# A helical minibinder against a bacterial acylphosphatase

Our starting design is a 63-residue minibinder that lays two helices against its target, an acylphosphatase from Streptococcaceae.

Target sequence: MQKLKIIVSGRVQGVGFRFGCIQLAQQYGIYGRVWNNPDGTVGILAQAEDAVALQSFVTAVRKGPTPFAKVTYLEAIADNSELFSDFKIV

Starting binder: VPKSPRQRLLEQFLPAGKADVADAIAEGASQRELRAVHRWIYEKLLAFSREFAEAFKRQVVLN

This is the structural model for those sequences.
């Protein structure tokens, strides 16, 4: 199981970003969590058995999961959180 | 009672759509922007299930 913690900056809150991430997660078979941070960024925990699927998810998030989002910076680092069986907003 | 795959999807998508519209309102989005985000979410849900899309439309009402 590959696990990432992702922090996304830009115009990413109030634009359907979290909903779009759930759609992408279903498309690529990603488990995890997504949330808004108080500083205006979006946090994501993303887990997949297939590293290619996880990279495809990250690529899609970087491009913007919704036509209203503008991603200016994305950071992804290895993560060791518990395994999830779904992908939801927290 | 075990959750069906559709019920688990509803639990993920519908609250997400509601939360994103609420965030847009809290951020002071224009009525044009609110309608655009709402419509986009509705259309994405509709591609998935008409029932879920209509539930979103009923539960998230713009002025």
């Amino acid at each position: 199981m590959q696990k990432l913690k992702i922090i996304v900056s830009g115009r990413v809150q109030g634009v359907g970003f979290r909903f779009g991430c759930i759609q992408l997660a279903q498309q690529y078979g990603i488990y995890g969590r997504v949330w808004n941070n108080p500083d205006g960024t979006v946090g994501i925990l993303a887990q997949a058995e297939d590293a290619v699927a996880l990279q495809s998810f990250v690529t899609a998030v970087r491009k913007g999961p919704t036509p209203f989002a503008k991603v200016t910076y994305l950071e992804a680092i290895a993560d060791n959180s518990e395994l999830f069986s779904d992908f939801k907003i927290v | 009672v075990p959750k069906s795959p559709r019920q688990r999807l509803l639990e993920q998508f519908l609250p997400a759509g509601k939360a994103d519209v609420a965030d847009a309102i809290a951020e002071g989005a224009s009525q044009r922007e609110l309608r655009a985000v709402h419509r986009w979410i509705y259309e994405k849900l509709l591609a998935f299930s008409r029932e879920f899309a209509e539930a979103f439309k009923r539960q998230v009402v713009l002025n």

The binder's first helix brings D20 and D23 up to target R18, and its second lays W40 against the target loop from T66 to F68. Side chains from both helices surround target F19. All structures and binding effects here are computed predictions, and experiments might show something different.

## Around target F19 and the neighbouring loop

We begin with Q to Y at position 12, G to L at 17 and K to L at 44. Binder Q12 grazes target I22, D86 and F87, G17 grazes target F19, and K44 rests on target F19 and Q23. Against the start, our first reference, the predicted effect is negative. No reliable pose emerges, so contacts cannot tell us why.

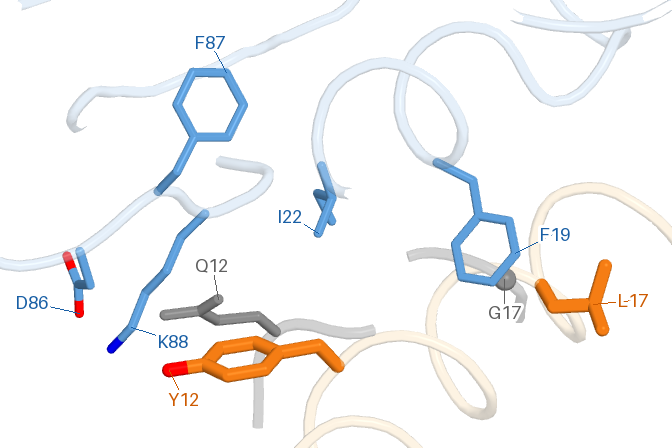
Q to Y at position 12 and G to L at 17 near target F19, I22 and F87, with old side chains gray, new ones orange and target residues blue. These views use one predicted model apiece and draw its polar contacts as dashes; the text follows the consensus of the predictions, so the two can differ.

The next variant combines F to K at position 13, A to W at 16 and K to L at 44. All three original residues touch target F19, and binder F13 also meets target I22, Q23 and Q26. The predicted effect is negative, with no dependable placement. Added charge or bulk may suit this hydrophobic patch poorly.

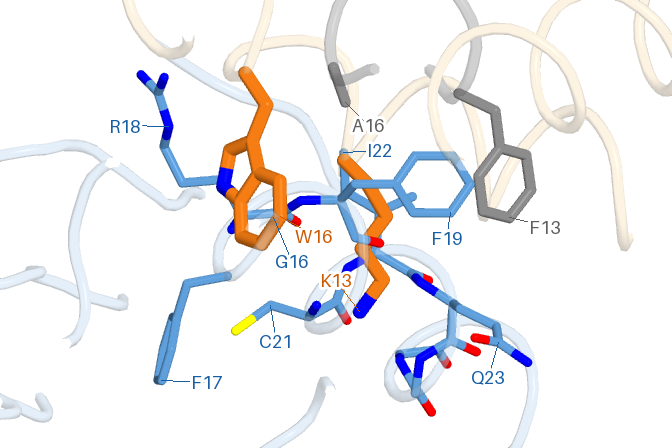
F to K at position 13 and A to W at 16, overlaid on the reference pose near target F19, I22 and Q23.

Now take A to E at positions 16 and 24, with E to D at 27. Binder A16 touches target F19 and I89, A24 sits against target G14, and E27 brushes target Q13. Here the predicted effect is negative and the pose uncertain. Perhaps the alanine sites lack room for glutamate.

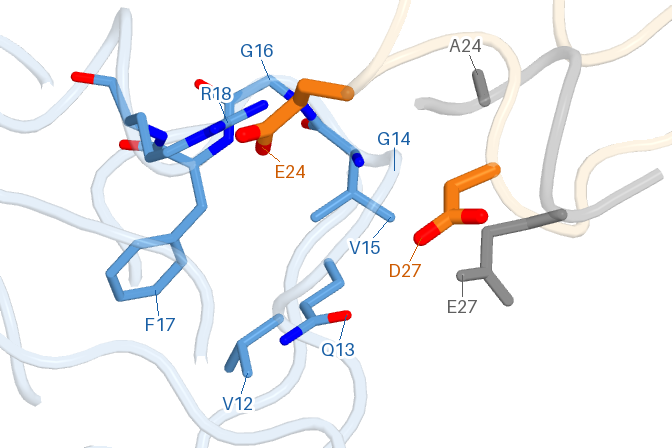
A to E at position 24 and E to D at 27, overlaid on the reference pose near target Q13 and G14.

## Along the target helix, from Q26 to R18

Consider L to Y at position 9, where the leucine leans on target Q26. The predicted effect is strongly positive, and this variant becomes the reference.

Yet Y9 holds no stable contact with the target. Elsewhere, binder K3 gains a salt bridge to target D86, while like charges approach each other: binder K3 with target K88, and binder E11 with target D86. Binder A16 and F48 ease away from target I89 and Q26, respectively. These changes do not readily explain the gain.

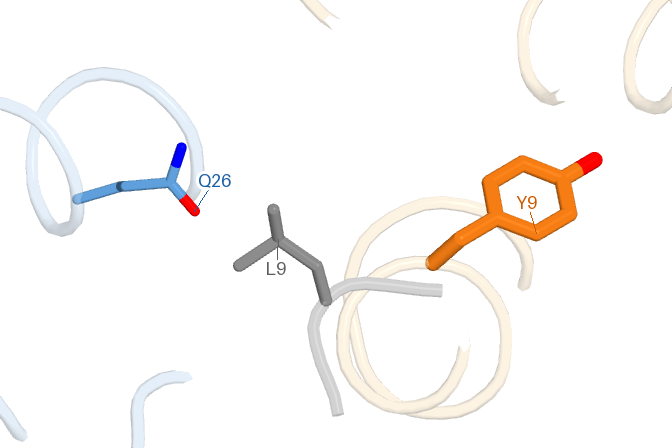
L to Y at position 9, beside target Q26.

With Y9 in place, we look at F to L at position 13, D to Y at 20 and K to S at 44. Binder F13 and K44 lie along the target helix, while D20 pairs with target R18 and hydrogen-bonds to the backbone of R18 and F19. The predicted effect is strongly negative.

The pose shifts, and Y20 meets target V15, G16 and F68. Binder L13 falls short of target Q26, and S44 hydrogen-bonds to target Q23. Losing the aspartate is a plausible cause, since a carboxylate suits both an arginine and the exposed backbone amides at the start of a helix.

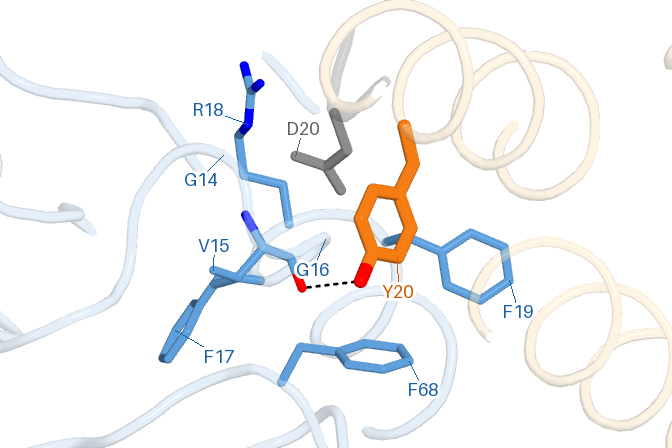
D to Y at position 20, among target V15, G16, R18, F19 and F68.

What about F to E at position 48, whose ring now only skims target Q26? The predicted effect is neutral, and the reference stands. E48 makes equally faint contact, and binder R8 gains a hydrogen bond to target Q26. Position 48 seems peripheral.

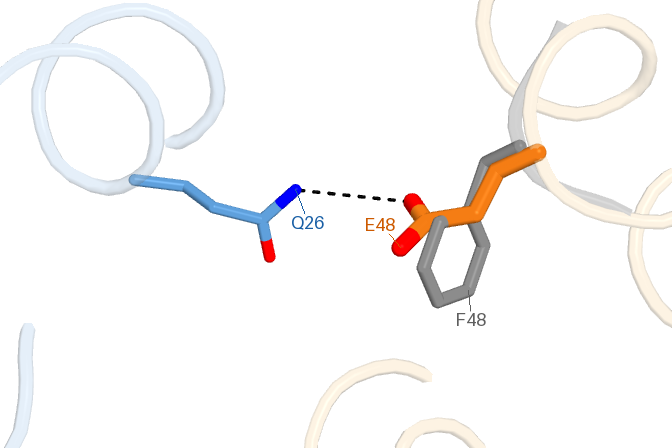
F to E at position 48, beside target Q26.

## The target loops and the strand at I89

Next come K to Y at position 3, W to M at 40 and F to S at 48. Binder K3 pairs with target D86, W40 spans target F19, G20 and P65 through F68, and F48 skims target Q26. We get a strongly negative predicted effect and no trustworthy pose. Methionine may be unable to replace the broad tryptophan ring, though the mutations are not separated here.

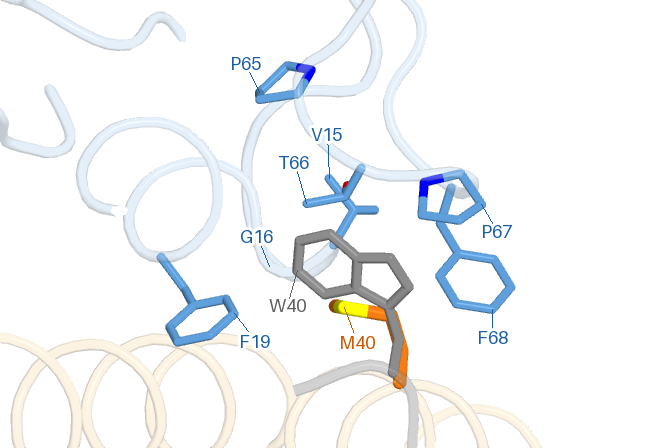
W to M at position 40, with target F19 and P65 through F68.

Take P to L at position 15, where the proline rests against target I89. The predicted effect is negative, and large. L15 hardly reaches target I89, and the salt bridge from binder K3 disappears, while Y9 settles against target A25 and Q26. Proline constrains the backbone, so replacing it may change how the first helix sits.

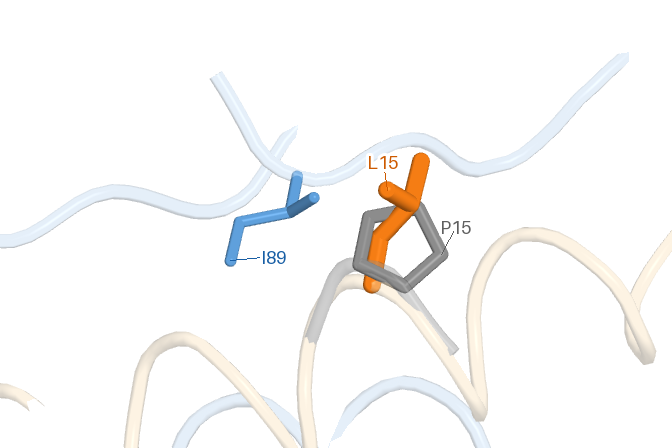
P to L at position 15, beside target I89.

Our next mutation is D to E at position 23. The aspartate forms a salt bridge with target R18 and a hydrogen bond with target N36. The predicted effect is strongly negative. E23 keeps both partners and adds target Q13 and G14, but binder P15 leaves target I89, and A19 loses its backbone hydrogen bond to target R18. The longer side chain probably nudges the helix out of place.

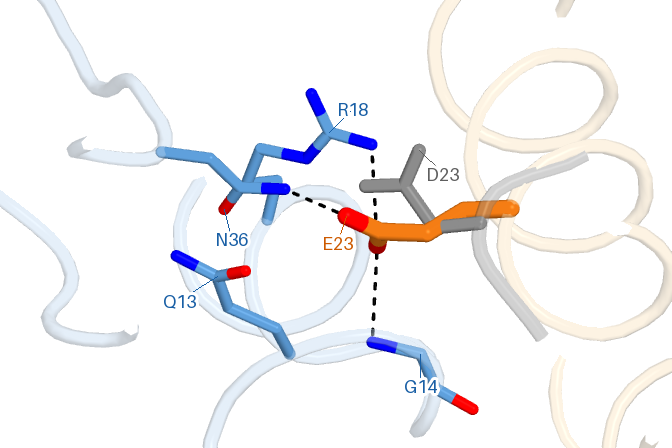
D to E at position 23, with target Q13, G14, R18 and N36.

Now we have P to Y at position 15, E to Q at 27 and I to V at 41, sites that touch target I89, Q13 and F19, respectively. Their joint predicted effect is strongly negative. Each replacement keeps its partner, Y9 and A16 gain packing, and K3 loses its salt bridge. The contacts offer no clear explanation.

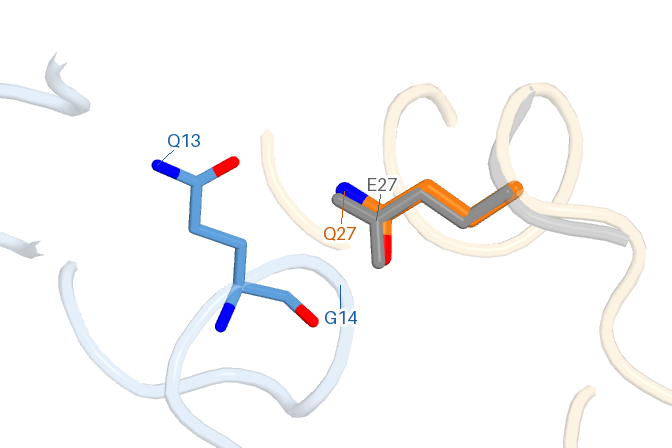
E to Q at position 27, beside target Q13 and G14.

Consider W to S at position 40, where the ring lies between target F19 and the loop ending at F68. The predicted effect is strongly negative. S40 only brushes that loop, and binder P15 and E27 lose their packing against target I89 and Q13. This single mutation suggests that the large aromatic surface helps seat the whole binder.

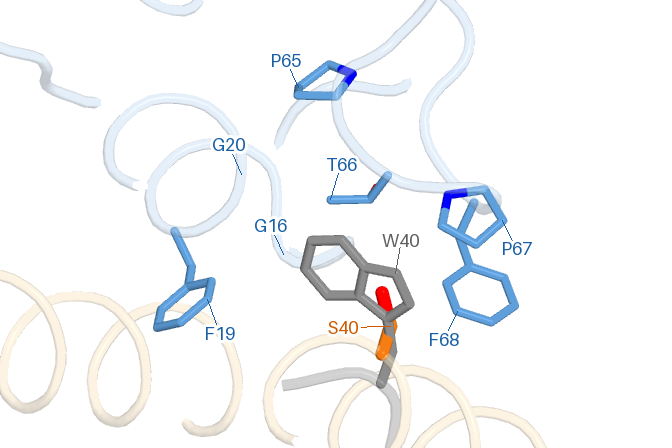
W to S at position 40, with target F19, T66, P67 and F68.

## The surface around target R18, F19 and I22

This variant carries A to G at position 16, D to E at 20 and F to Y at 52. Binder A16 touches target F19, D20 engages target R18 and the adjoining backbone, and F52, on the third helix, has no lasting target contact. A large negative effect is predicted.

E20 keeps the salt bridge and backbone bonding, the glycine makes only faint contact, and Y52 stays clear. Binder K3 and Q12 lose their links to target D86 and F87. Glycine may loosen the helix, or the longer acid may displace it.

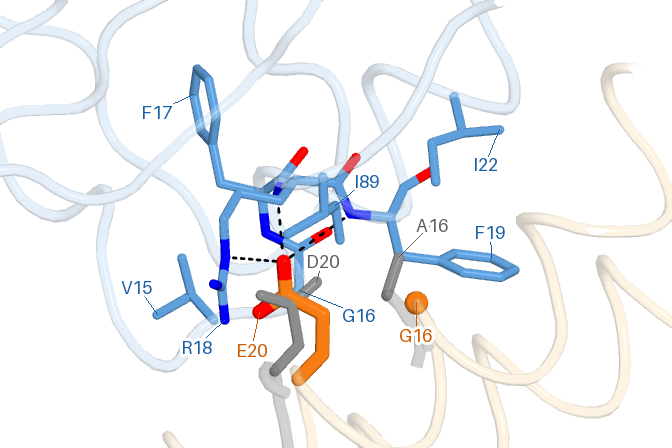
D to E at position 20 and A to G at 16, near target G16, R18 and F19.

Next are F to L at position 13, P to L at 15 and V to L at 37. Binder F13 covers target F19, I22, Q23 and Q26, P15 meets target I89, and V37 touches target V15 and F68. The predicted effect is positive, so all three leucines join Y9 in the reference.

L13 keeps target F19 and I22, while Y9 now lies against target I22, Q23 and Q26, perhaps using space the phenylalanine vacates. L37 keeps the valine's partners and may fill that space better, and L15 only grazes target I89. Remember that L15 alone is strongly unfavorable: context appears to matter, and no single mutation can take the credit. The K3 salt bridge also goes, so it seems dispensable.

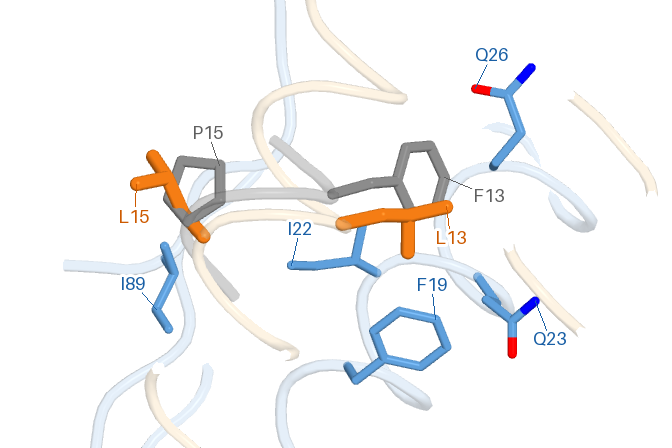
F to L at position 13 and P to L at 15, with target F19, I22, Q23, Q26 and I89.

From this reference, take D to K at position 20. The aspartate touches target G16, pairs with target R18 and bonds to the backbone of target F19. The predicted effect is strongly negative, leaving no reliable pose. Lysine probably repels the arginine, and its charged tip cannot accept a backbone hydrogen bond.

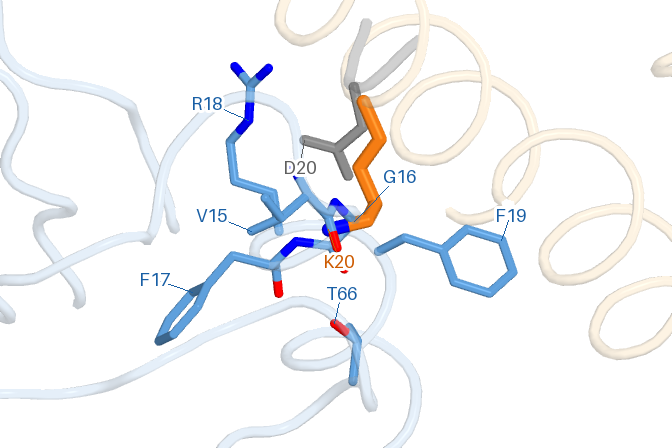
D to K at position 20, overlaid on the reference pose near target G16, R18 and F19.

Next door is A to Q at position 19, where the alanine lightly touches target R18 and I89. The predicted effect is about neutral, so alanine stays. Binder Q19 hydrogen-bonds to target R18, and L13 reaches target Q23. A new hydrogen bond may add little when it competes with water.

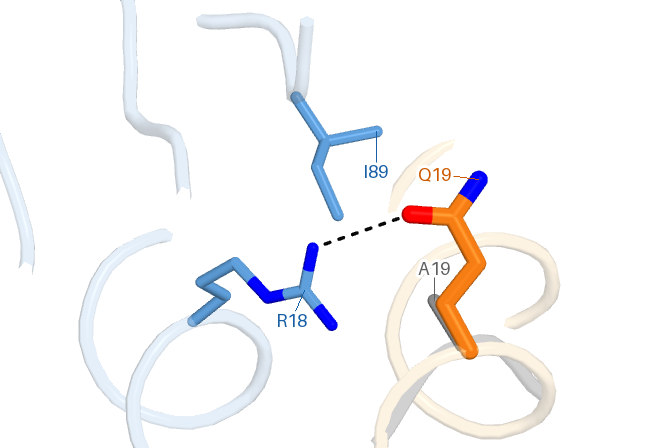
A to Q at position 19, with target R18 and I89.

What of L to M at position 13, where leucine nestles against target F19 and I22? Predicted binding is essentially unchanged, and the reference keeps leucine. M13 adds target Q23, which K44 releases, while Y9 trades target I22 and Q23 for A25, F87 and the backbone of I30. Either hydrophobic side chain appears to fit.

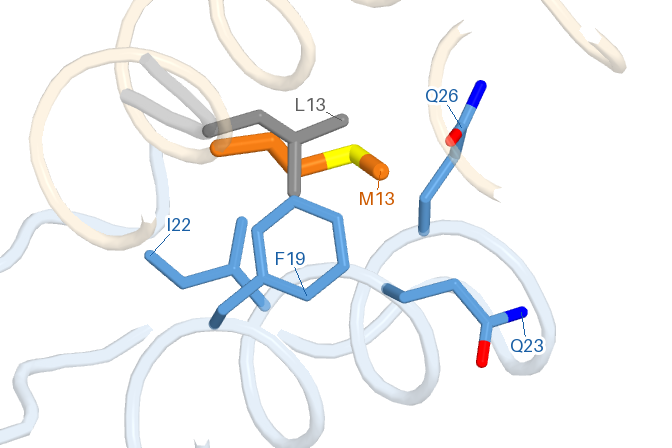
L to M at position 13, with target F19, I22, Q23 and Q26.

Now consider Y to H at position 9, L to Q at 13 and E to D at 33. Binder Y9 and L13 share the patch around target I22, and E33 forms a salt bridge with target R11. The predicted effect is negative. H9 keeps target I22 and Q26, binder Q13 gives up target I22 and hydrogen-bonds to target Q23, and D33 loses the salt bridge. Reduced hydrophobic cover and the shorter acid could both contribute.

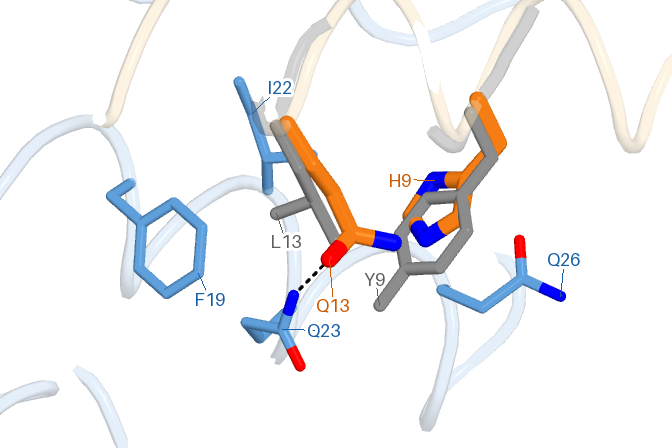
Y to H at position 9 and L to Q at 13, with target F19, I22, Q23 and Q26.

## The interface as a whole

The best design carries L to Y at position 9, F to L at 13, P to L at 15 and V to L at 37. Relative to the start, the predicted effect is strongly positive, and the interface is modelled with confidence.

Best design: VPKSPRQRYLEQLLLAGKADVADAIAEGASQRELRALHRWIYEKLLAFSREFAEAFKRQVVLN

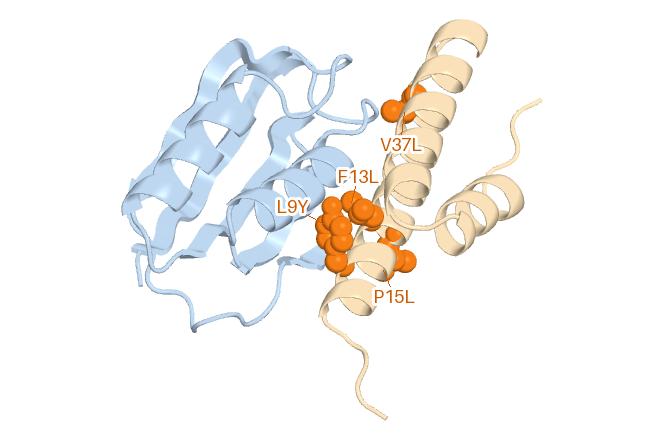
The whole final complex, with the target pale blue, the binder pale orange and side chains that differ from the start as orange spheres.

So what does this target want? The predictions favor short acids at binder positions 20 and 23, facing target R18, and a broad aromatic ring at 40, against the target loop from T66 to F68. They favor a largely hydrophobic enclosure for target F19, built from leucine or methionine at binder position 13, a small A16, and W40, I41, L45 and the long side chain of K44. Tyrosine is favored over leucine at position 9, while the leucines at 13, 15 and 37 are supported as an improvement only together. Positions 19 and 48 tolerate the polar replacements tried singly.

The predictions argue against a positive charge at position 20, a longer acid at 23, a small side chain at 40, and leucine at 15 without its companion mutations. Throughout, they appear to reward side chains of suitable length and shape more than additional contacts.